Q: What chemical problem does this site pose?

A: The target is a nucleotidyltransferase from an unclassified Acidobacteriota bacterium, possibly just one domain. Its mostly helical site mixes greasy side chains with histidine, arginines and glutamates, so a binder must cover nonpolar surface while giving polar groups partners to replace water. Every structure here, and every gain, loss or unchanged result, is computed rather than measured.

Q: The target sequence is: MTTLPEEVLAALQFHIARASLGPSSMRGAGSTGVVGAGRTFLGDLDLGRFSTSNERRFQMELDRATDGLLRAFPRGARHWGLARKGLNIFLRECLYTVYVRDAHNLAVAEELFEIPLDSLTGQALYEASKRSLPRWRTVRGLERSVSDAFQRVAAQVASERGVARVHLDAVWWGKRTSGRD

The starting minibinder, our first template, is: KKVSFLEFSRIFEMFPDDEPVSGQAFELIVLYFFENDKSKDGSLTKEEFRNLIKSVPKEHRRILRRVFKEAFK

A model of the two together, with the target as the first chain:
Amino acid sequence: MTTLPEEVLAALQFHIARASLGPSSMRGAGSTGVVGAGRTFLGDLDLGRFSTSNERRFQMELDRATDGLLRAFPRGARHWGLARKGLNIFLRECLYTVYVRDAHNLAVAEELFEIPLDSLTGQALYEASKRSLPRWRTVRGLERSVSDAFQRVAAQVASERGVARVHLDAVWWGKRTSGRD
Amino acid sequence: KKVSFLEFSRIFEMFPDDEPVSGQAFELIVLYFFENDKSKDGSLTKEEFRNLIKSVPKEHRRILRRVFKEAFK
């Protein structure tokens, strides 16, 4: 079987959304509805839009999906940093789930996936930046321009280690981080 | 009498999700679902579901027993 049936792939994507976005990863959002809304949005996300090796196009699709996820959140929980974190965790899990990755040809974009930012990865990147980044604060308060700066440092560090930046926390700690601010 | 994959998936997602299985773990469970579907109709009998439970790593058996109980109540 080269791919799974469409309904099976949809169930896998829904489960990945549930596994990726939960109370721990959305801590600090301030609303009980944020987890449910985020899971629905991510479960329905068109993963094919991320099948590109073009950095500008991939970034556009990330930003578009981040804005869509934000709009899905309850009004009191619309924090850009939390939406981006949830999106990045979800996309990484899709990349790591063989049949979902292959069905949507996500491997072509592997170098372009962002590392999910949290207190552990943010602090590690700040230290690696030799003070060219601001000190890590919170996911809740993270804005796009600051995130982009952290992601550029992550790409540099990853290049020096011969890996895609999306894998850096596995390289640093042997595990993926989640649920931290 | 049988549980379809869609019913299986729906029931699987009903349980509290403080620590849901990973995407990779669920992918494995799904593959075993279809491996145990001998008639290839997208559904498992009670016996085939019991075989699914035996097929998966030990850490996933408890959740599958809960799904079994709900699916065949």

Does editing binder Phe5 to Trp and Glu13 to His make the association less stable?

A: Yes, far less stable, by prediction. Both sit in the first helix. Trp5 covers target Val8 and Ala11 as Phe5 does. His13 keeps the hydrogen bond to target His15 but loses glutamate's salt bridge to target Arg18. The missing charge is a plausible cause, though the edits are not separated.

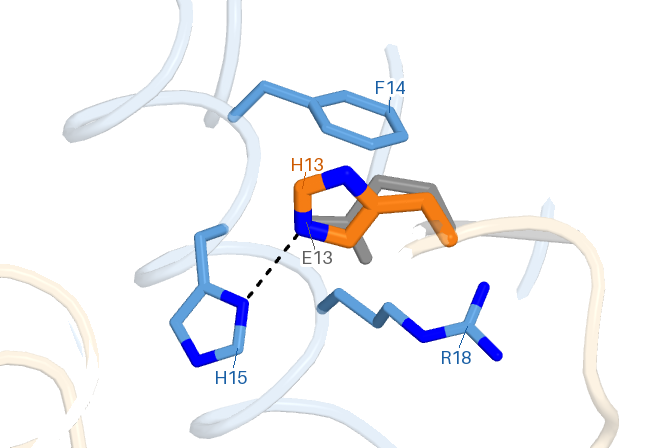
Glu13 to His beside target Phe14, His15 and Arg18, with the old side chain gray, the new one orange and target residues blue. The close-ups each come from a single predicted structure, whose polar contacts are dashed; only those that persist from model to model count as bonds in the text.

Q: Would Phe15 to Asn, Gln24 to Ser and Phe26 to Leu hurt how the binder sticks?

A: Yes, they are predicted to hurt badly, leaving no reliable placement. In the template, Phe15's backbone bonds to target Arg18, while in the second helix Gln24 meets target Tyr96 and Phe26 rests against target Leu12 and His15. Smaller side chains may leave that surface uncovered.

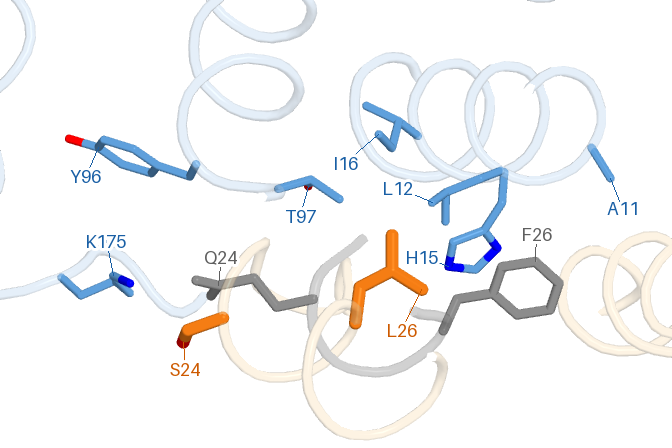
Phe26 to Leu and Gln24 to Ser near target Leu12, His15, Tyr96 and Thr97.

Q: Is the variant with Gly23 to Ala and Leu52 to Phe worth pursuing?

A: Yes, it is predicted to bind better and becomes the template. Gly23 only grazes the target, whereas Ala23 nestles against target Ile16. Binder Gln24 trades its packing against target Tyr96 for a hydrogen bond to target Glu93. Alanine may fill a small gap and steady the second helix. Position 52, in the third helix, makes no lasting target contact either way, but could contribute through the fold.

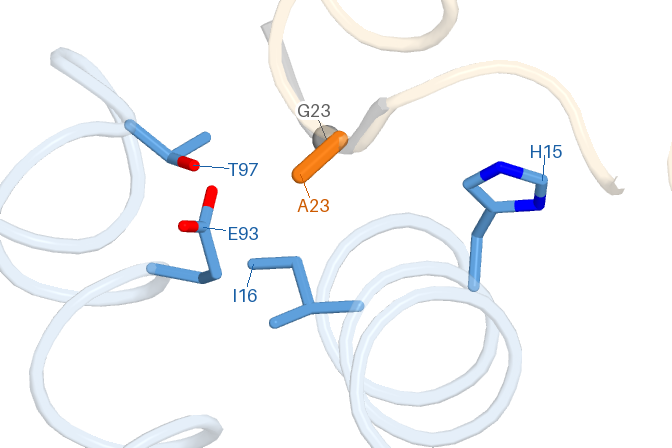
Gly23 to Ala among target His15, Ile16, Glu93 and Thr97.

Q: In what direction, if any, would Pro16 to Ser and Gln24 to Ser move binding?

A: Predicted binding stays about put, so the template stands. Ser16 hydrogen-bonds to target Arg18, which proline merely brushes, but Ser24 loses the bond to target Glu93. Binder Phe15 also loses its backbone bond to that arginine. Gains and losses may cancel.

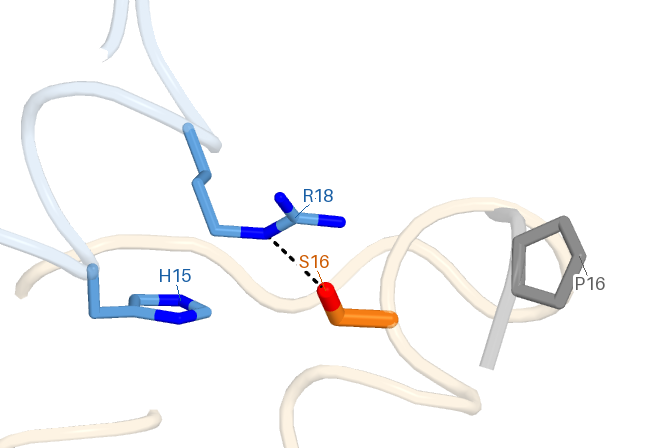
Pro16 to Ser by target His15 and Arg18, with the old binder laid onto the new pose.

Q: Is binding lower or higher after Phe12 to His, Glu27 to Arg and Val30 to Ile?

A: Much lower, as modelled, with no dependable pose. Binder Phe12 and Val30 touch the target only lightly. Glu27, in the second helix, lies along target Thr97, Val98 and Tyr99 and hydrogen-bonds to the backbone of the last two. A carboxylate suits backbone NH groups, and arginine cannot take over that accepting role, which may explain the loss.

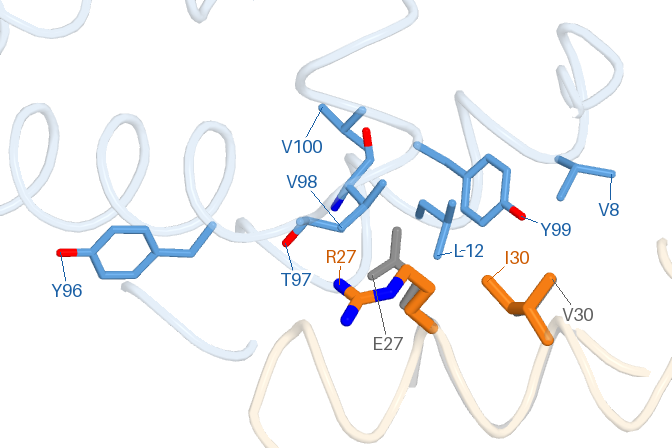
Glu27 to Arg and Val30 to Ile near target Leu12, Val98 and Tyr99, with the variant laid onto the template's pose.

Q: Do Glu13 to Arg and Ala23 to Val destabilize the association?

A: Yes, greatly, according to the prediction, and the binder's position becomes uncertain. Arg13 would replace the salt bridge to target Arg18 with like charges, and branched Val23 may crowd the spot where alanine meets target Ile16.

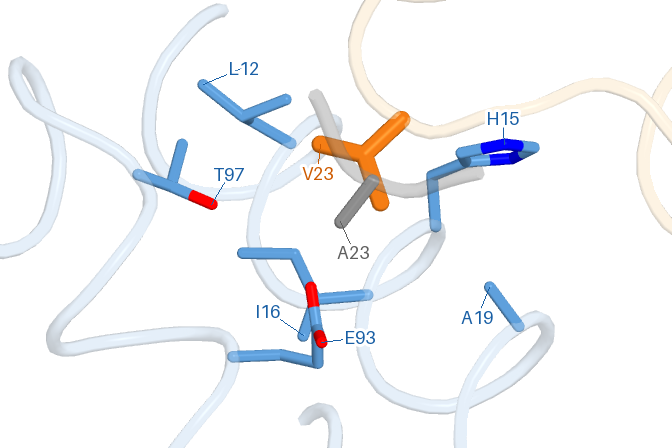
Ala23 to Val near target His15, Ile16 and Thr97.

Q: Would Glu13 to Leu and Glu27 to Asp harm the binder's grip?

A: Yes, the expected harm is large. Leu13 lies against target Ala11, Leu12 and His15 but cannot form the salt bridge. Asp27 keeps the backbone bond to target Val98 and loses the one to Tyr99, perhaps for lack of reach. The binder shifts, gaining a salt bridge from its Arg10 to target Glu7 but pulling its Phe26 off target His15 and its Leu31 off target Tyr99.

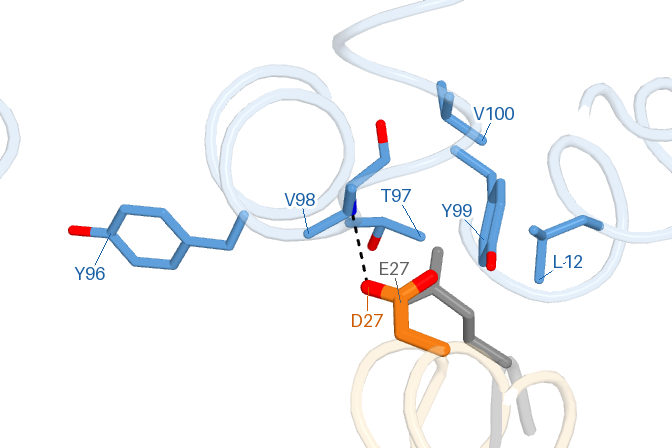
Glu27 to Asp beside target Thr97, Val98 and Tyr99.

Q: Does the variant with Phe5 to Trp and Phe26 to His merit following up?

A: No, its predicted binding is far worse, without a credible pose. Trp5 adds bulk over target Val8 and Ala11, while His26 offers target Leu12 a smaller, more polar ring. Trp5 has now appeared in another poor design, so Glu13 to His cannot be assigned all the earlier loss.

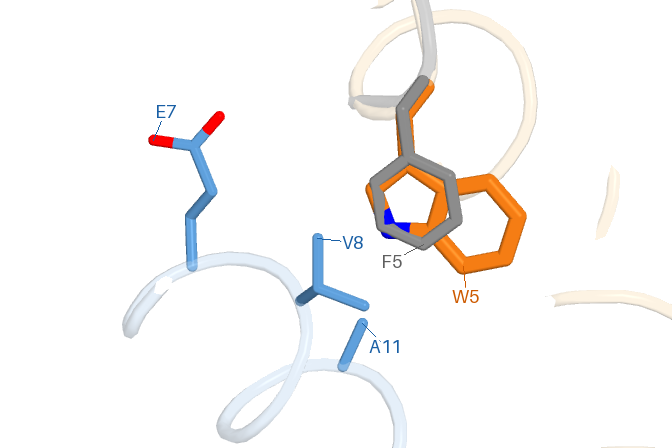
Phe5 to Trp near target Glu7, Val8 and Ala11, with the variant laid onto the template's pose.

Q: Which way, if any, would Ala23 to Leu and Glu27 to Lys move binding?

A: Sharply downward in the prediction, with no settled arrangement. Leucine may be too large for alanine's place against target Ile16, and lysine cannot accept hydrogen bonds from the backbone of target Val98 and Tyr99.

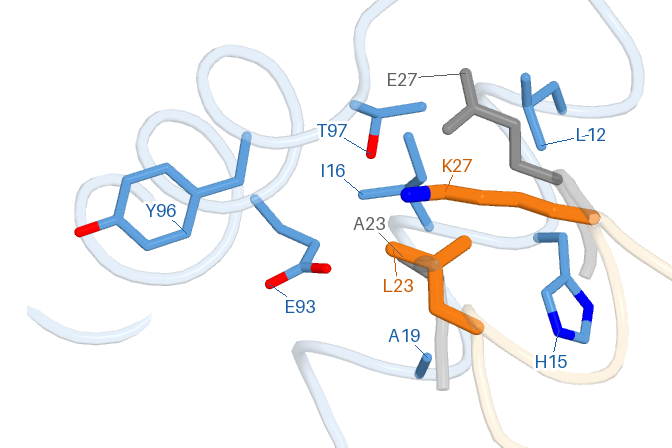
Glu27 to Lys and Ala23 to Leu near target Ile16, Tyr96 and Thr97.

Q: Is binding weaker or stronger after Phe12 to Arg and Phe26 to Tyr?

A: Far weaker, as computed, and the pose is unresolved. Arg12 would put positive charge near target Arg18, where phenylalanine makes only glancing contact. Tyr26 adds a hydroxyl that may not fit against target Leu12 and His15. Either edit could also disturb the binder's fold.

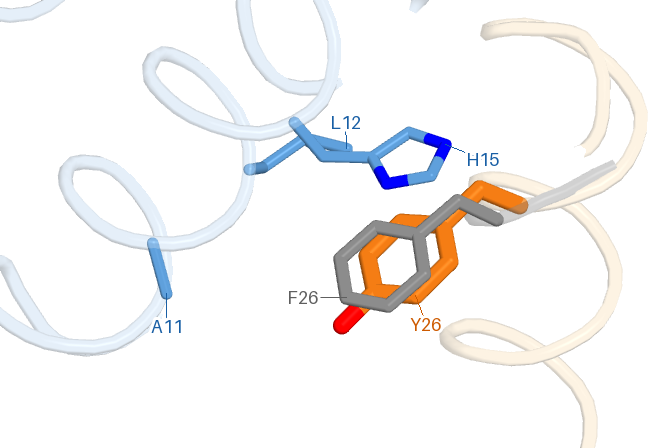
Phe26 to Tyr beside target Ala11, Leu12 and His15.

Q: Do Glu13 to Met, Phe15 to Ser and Asp17 to Leu make the complex less stable?

A: Yes, predicted stability falls steeply, and no convincing pose emerges. Binder Glu13 pairs with target Arg18, Phe15 bonds to it through the backbone, and Asp17 lies close by. Removing both acids probably leaves that arginine poorly compensated.

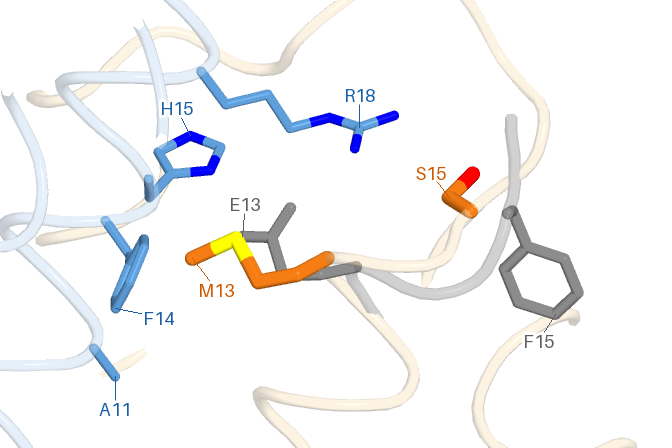
Glu13 to Met and Phe15 to Ser near target Phe14, His15 and Arg18.

Q: Would Leu6 to Asn, Glu27 to Asp and Phe34 to Arg hurt binding?

A: Yes, severely, by prediction, with no trustworthy placement. In the template, binder Leu6 leans on target Glu7 and Phe34 on target Val8. Polar replacements may spoil that packing, while Asp27 again shortens the reach toward the target's backbone.

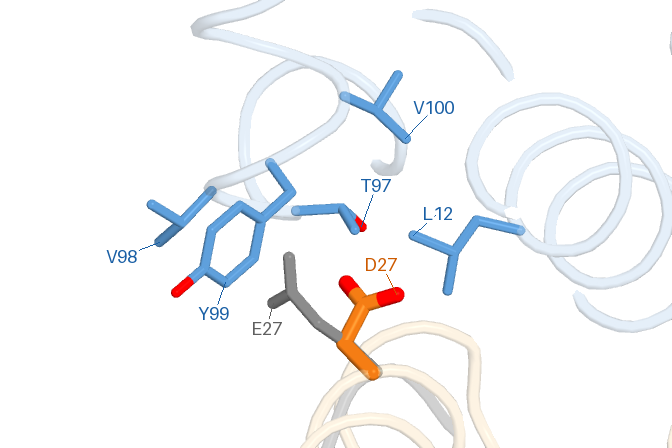
Glu27 to Asp near target Thr97, Val98 and Tyr99, with the variant laid onto the template's pose.

Q: Is the design with Leu6 to Ala, Glu13 to Phe and Gln24 to Ser worth taking further?

A: No, it is expected to bind much worse, and its position is unclear. Ala6 offers target Glu7 less surface, and Phe13 cannot pair with target Arg18. Ser24 gives up glutamine's bond to target Glu93, but its earlier neutral showing alongside Ser16 makes it a less likely culprit.

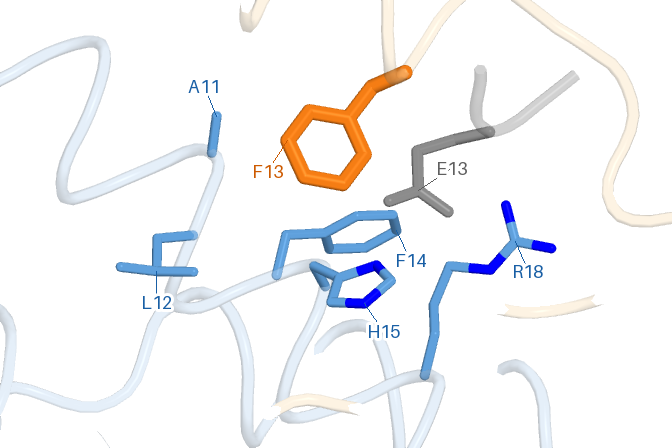
Glu13 to Phe near target Phe14, His15 and Arg18.

Q: In what direction, if any, would Ser9 to Ala and Pro16 to Ser shift binding?

A: Upward, as predicted, and this becomes the template. Ala9, like serine, only skims target Ala11, though it may favor the first helix. Ser16 again bonds to target Arg18 as binder Phe15 lets go, and binder Val30 now meets target Leu12. Unlike the earlier Ser16 design, this one keeps Gln24 and adds Ala9, so the credit cannot be divided.

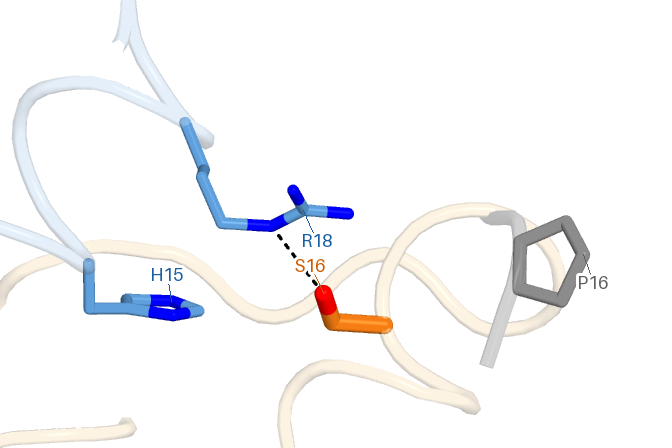
Pro16 to Ser beside target His15 and Arg18, with the old binder laid onto the new pose.

Q: Is binding lower or higher after Glu19 to Phe, Leu28 to Phe and Tyr32 to Lys?

A: Higher, in the prediction, so these edits are kept. Position 19 is in a binder loop and the others are in its second helix. None holds a steady target contact before or after, so contacts do not explain the gain.

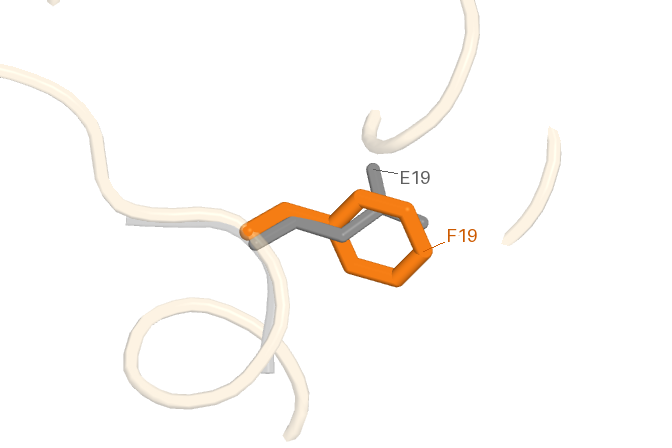
Glu19 to Phe, with no target residue close enough to be drawn.

Q: Which design is best overall?

A: That last one, which has a confidently modelled interface and is predicted to bind far better than the start. It carries Ser9 to Ala, Pro16 to Ser, Glu19 to Phe, Gly23 to Ala, Leu28 to Phe, Tyr32 to Lys and Leu52 to Phe.

Its sequence is: KKVSFLEFARIFEMFSDDFPVSAQAFEFIVLKFFENDKSKDGSLTKEEFRNFIKSVPKEHRRILRRVFKEAFK

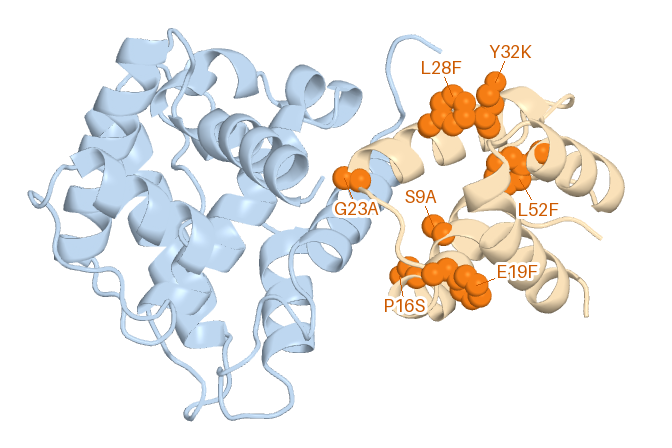
The final complex, with the target pale blue, the binder pale orange and side chains that differ from the start as orange spheres.

Q: What does this target want from a binder?

A: The predictions favor glutamate at binder position 13, facing target His15 and Arg18, and at 27, reaching the backbone of target Val98 and Tyr99. Binder Ser16 and Asp17 add polar partners for target Arg18, and Gln24 bonds to target Glu93 and Thr97. Around these, they favor nonpolar cover: binder Phe5 and Phe34 on target Val8, Phe26 and Val30 on target Leu12, Leu31 on target Tyr99, and a small Ala23 against target Ile16.

They disfavor designs that remove the acid at binder position 13, shorten or reverse it at 27, go beyond alanine's size at 23, enlarge Phe5 or replace Phe26. Since edits always come in combination, each single-position preference remains an inference.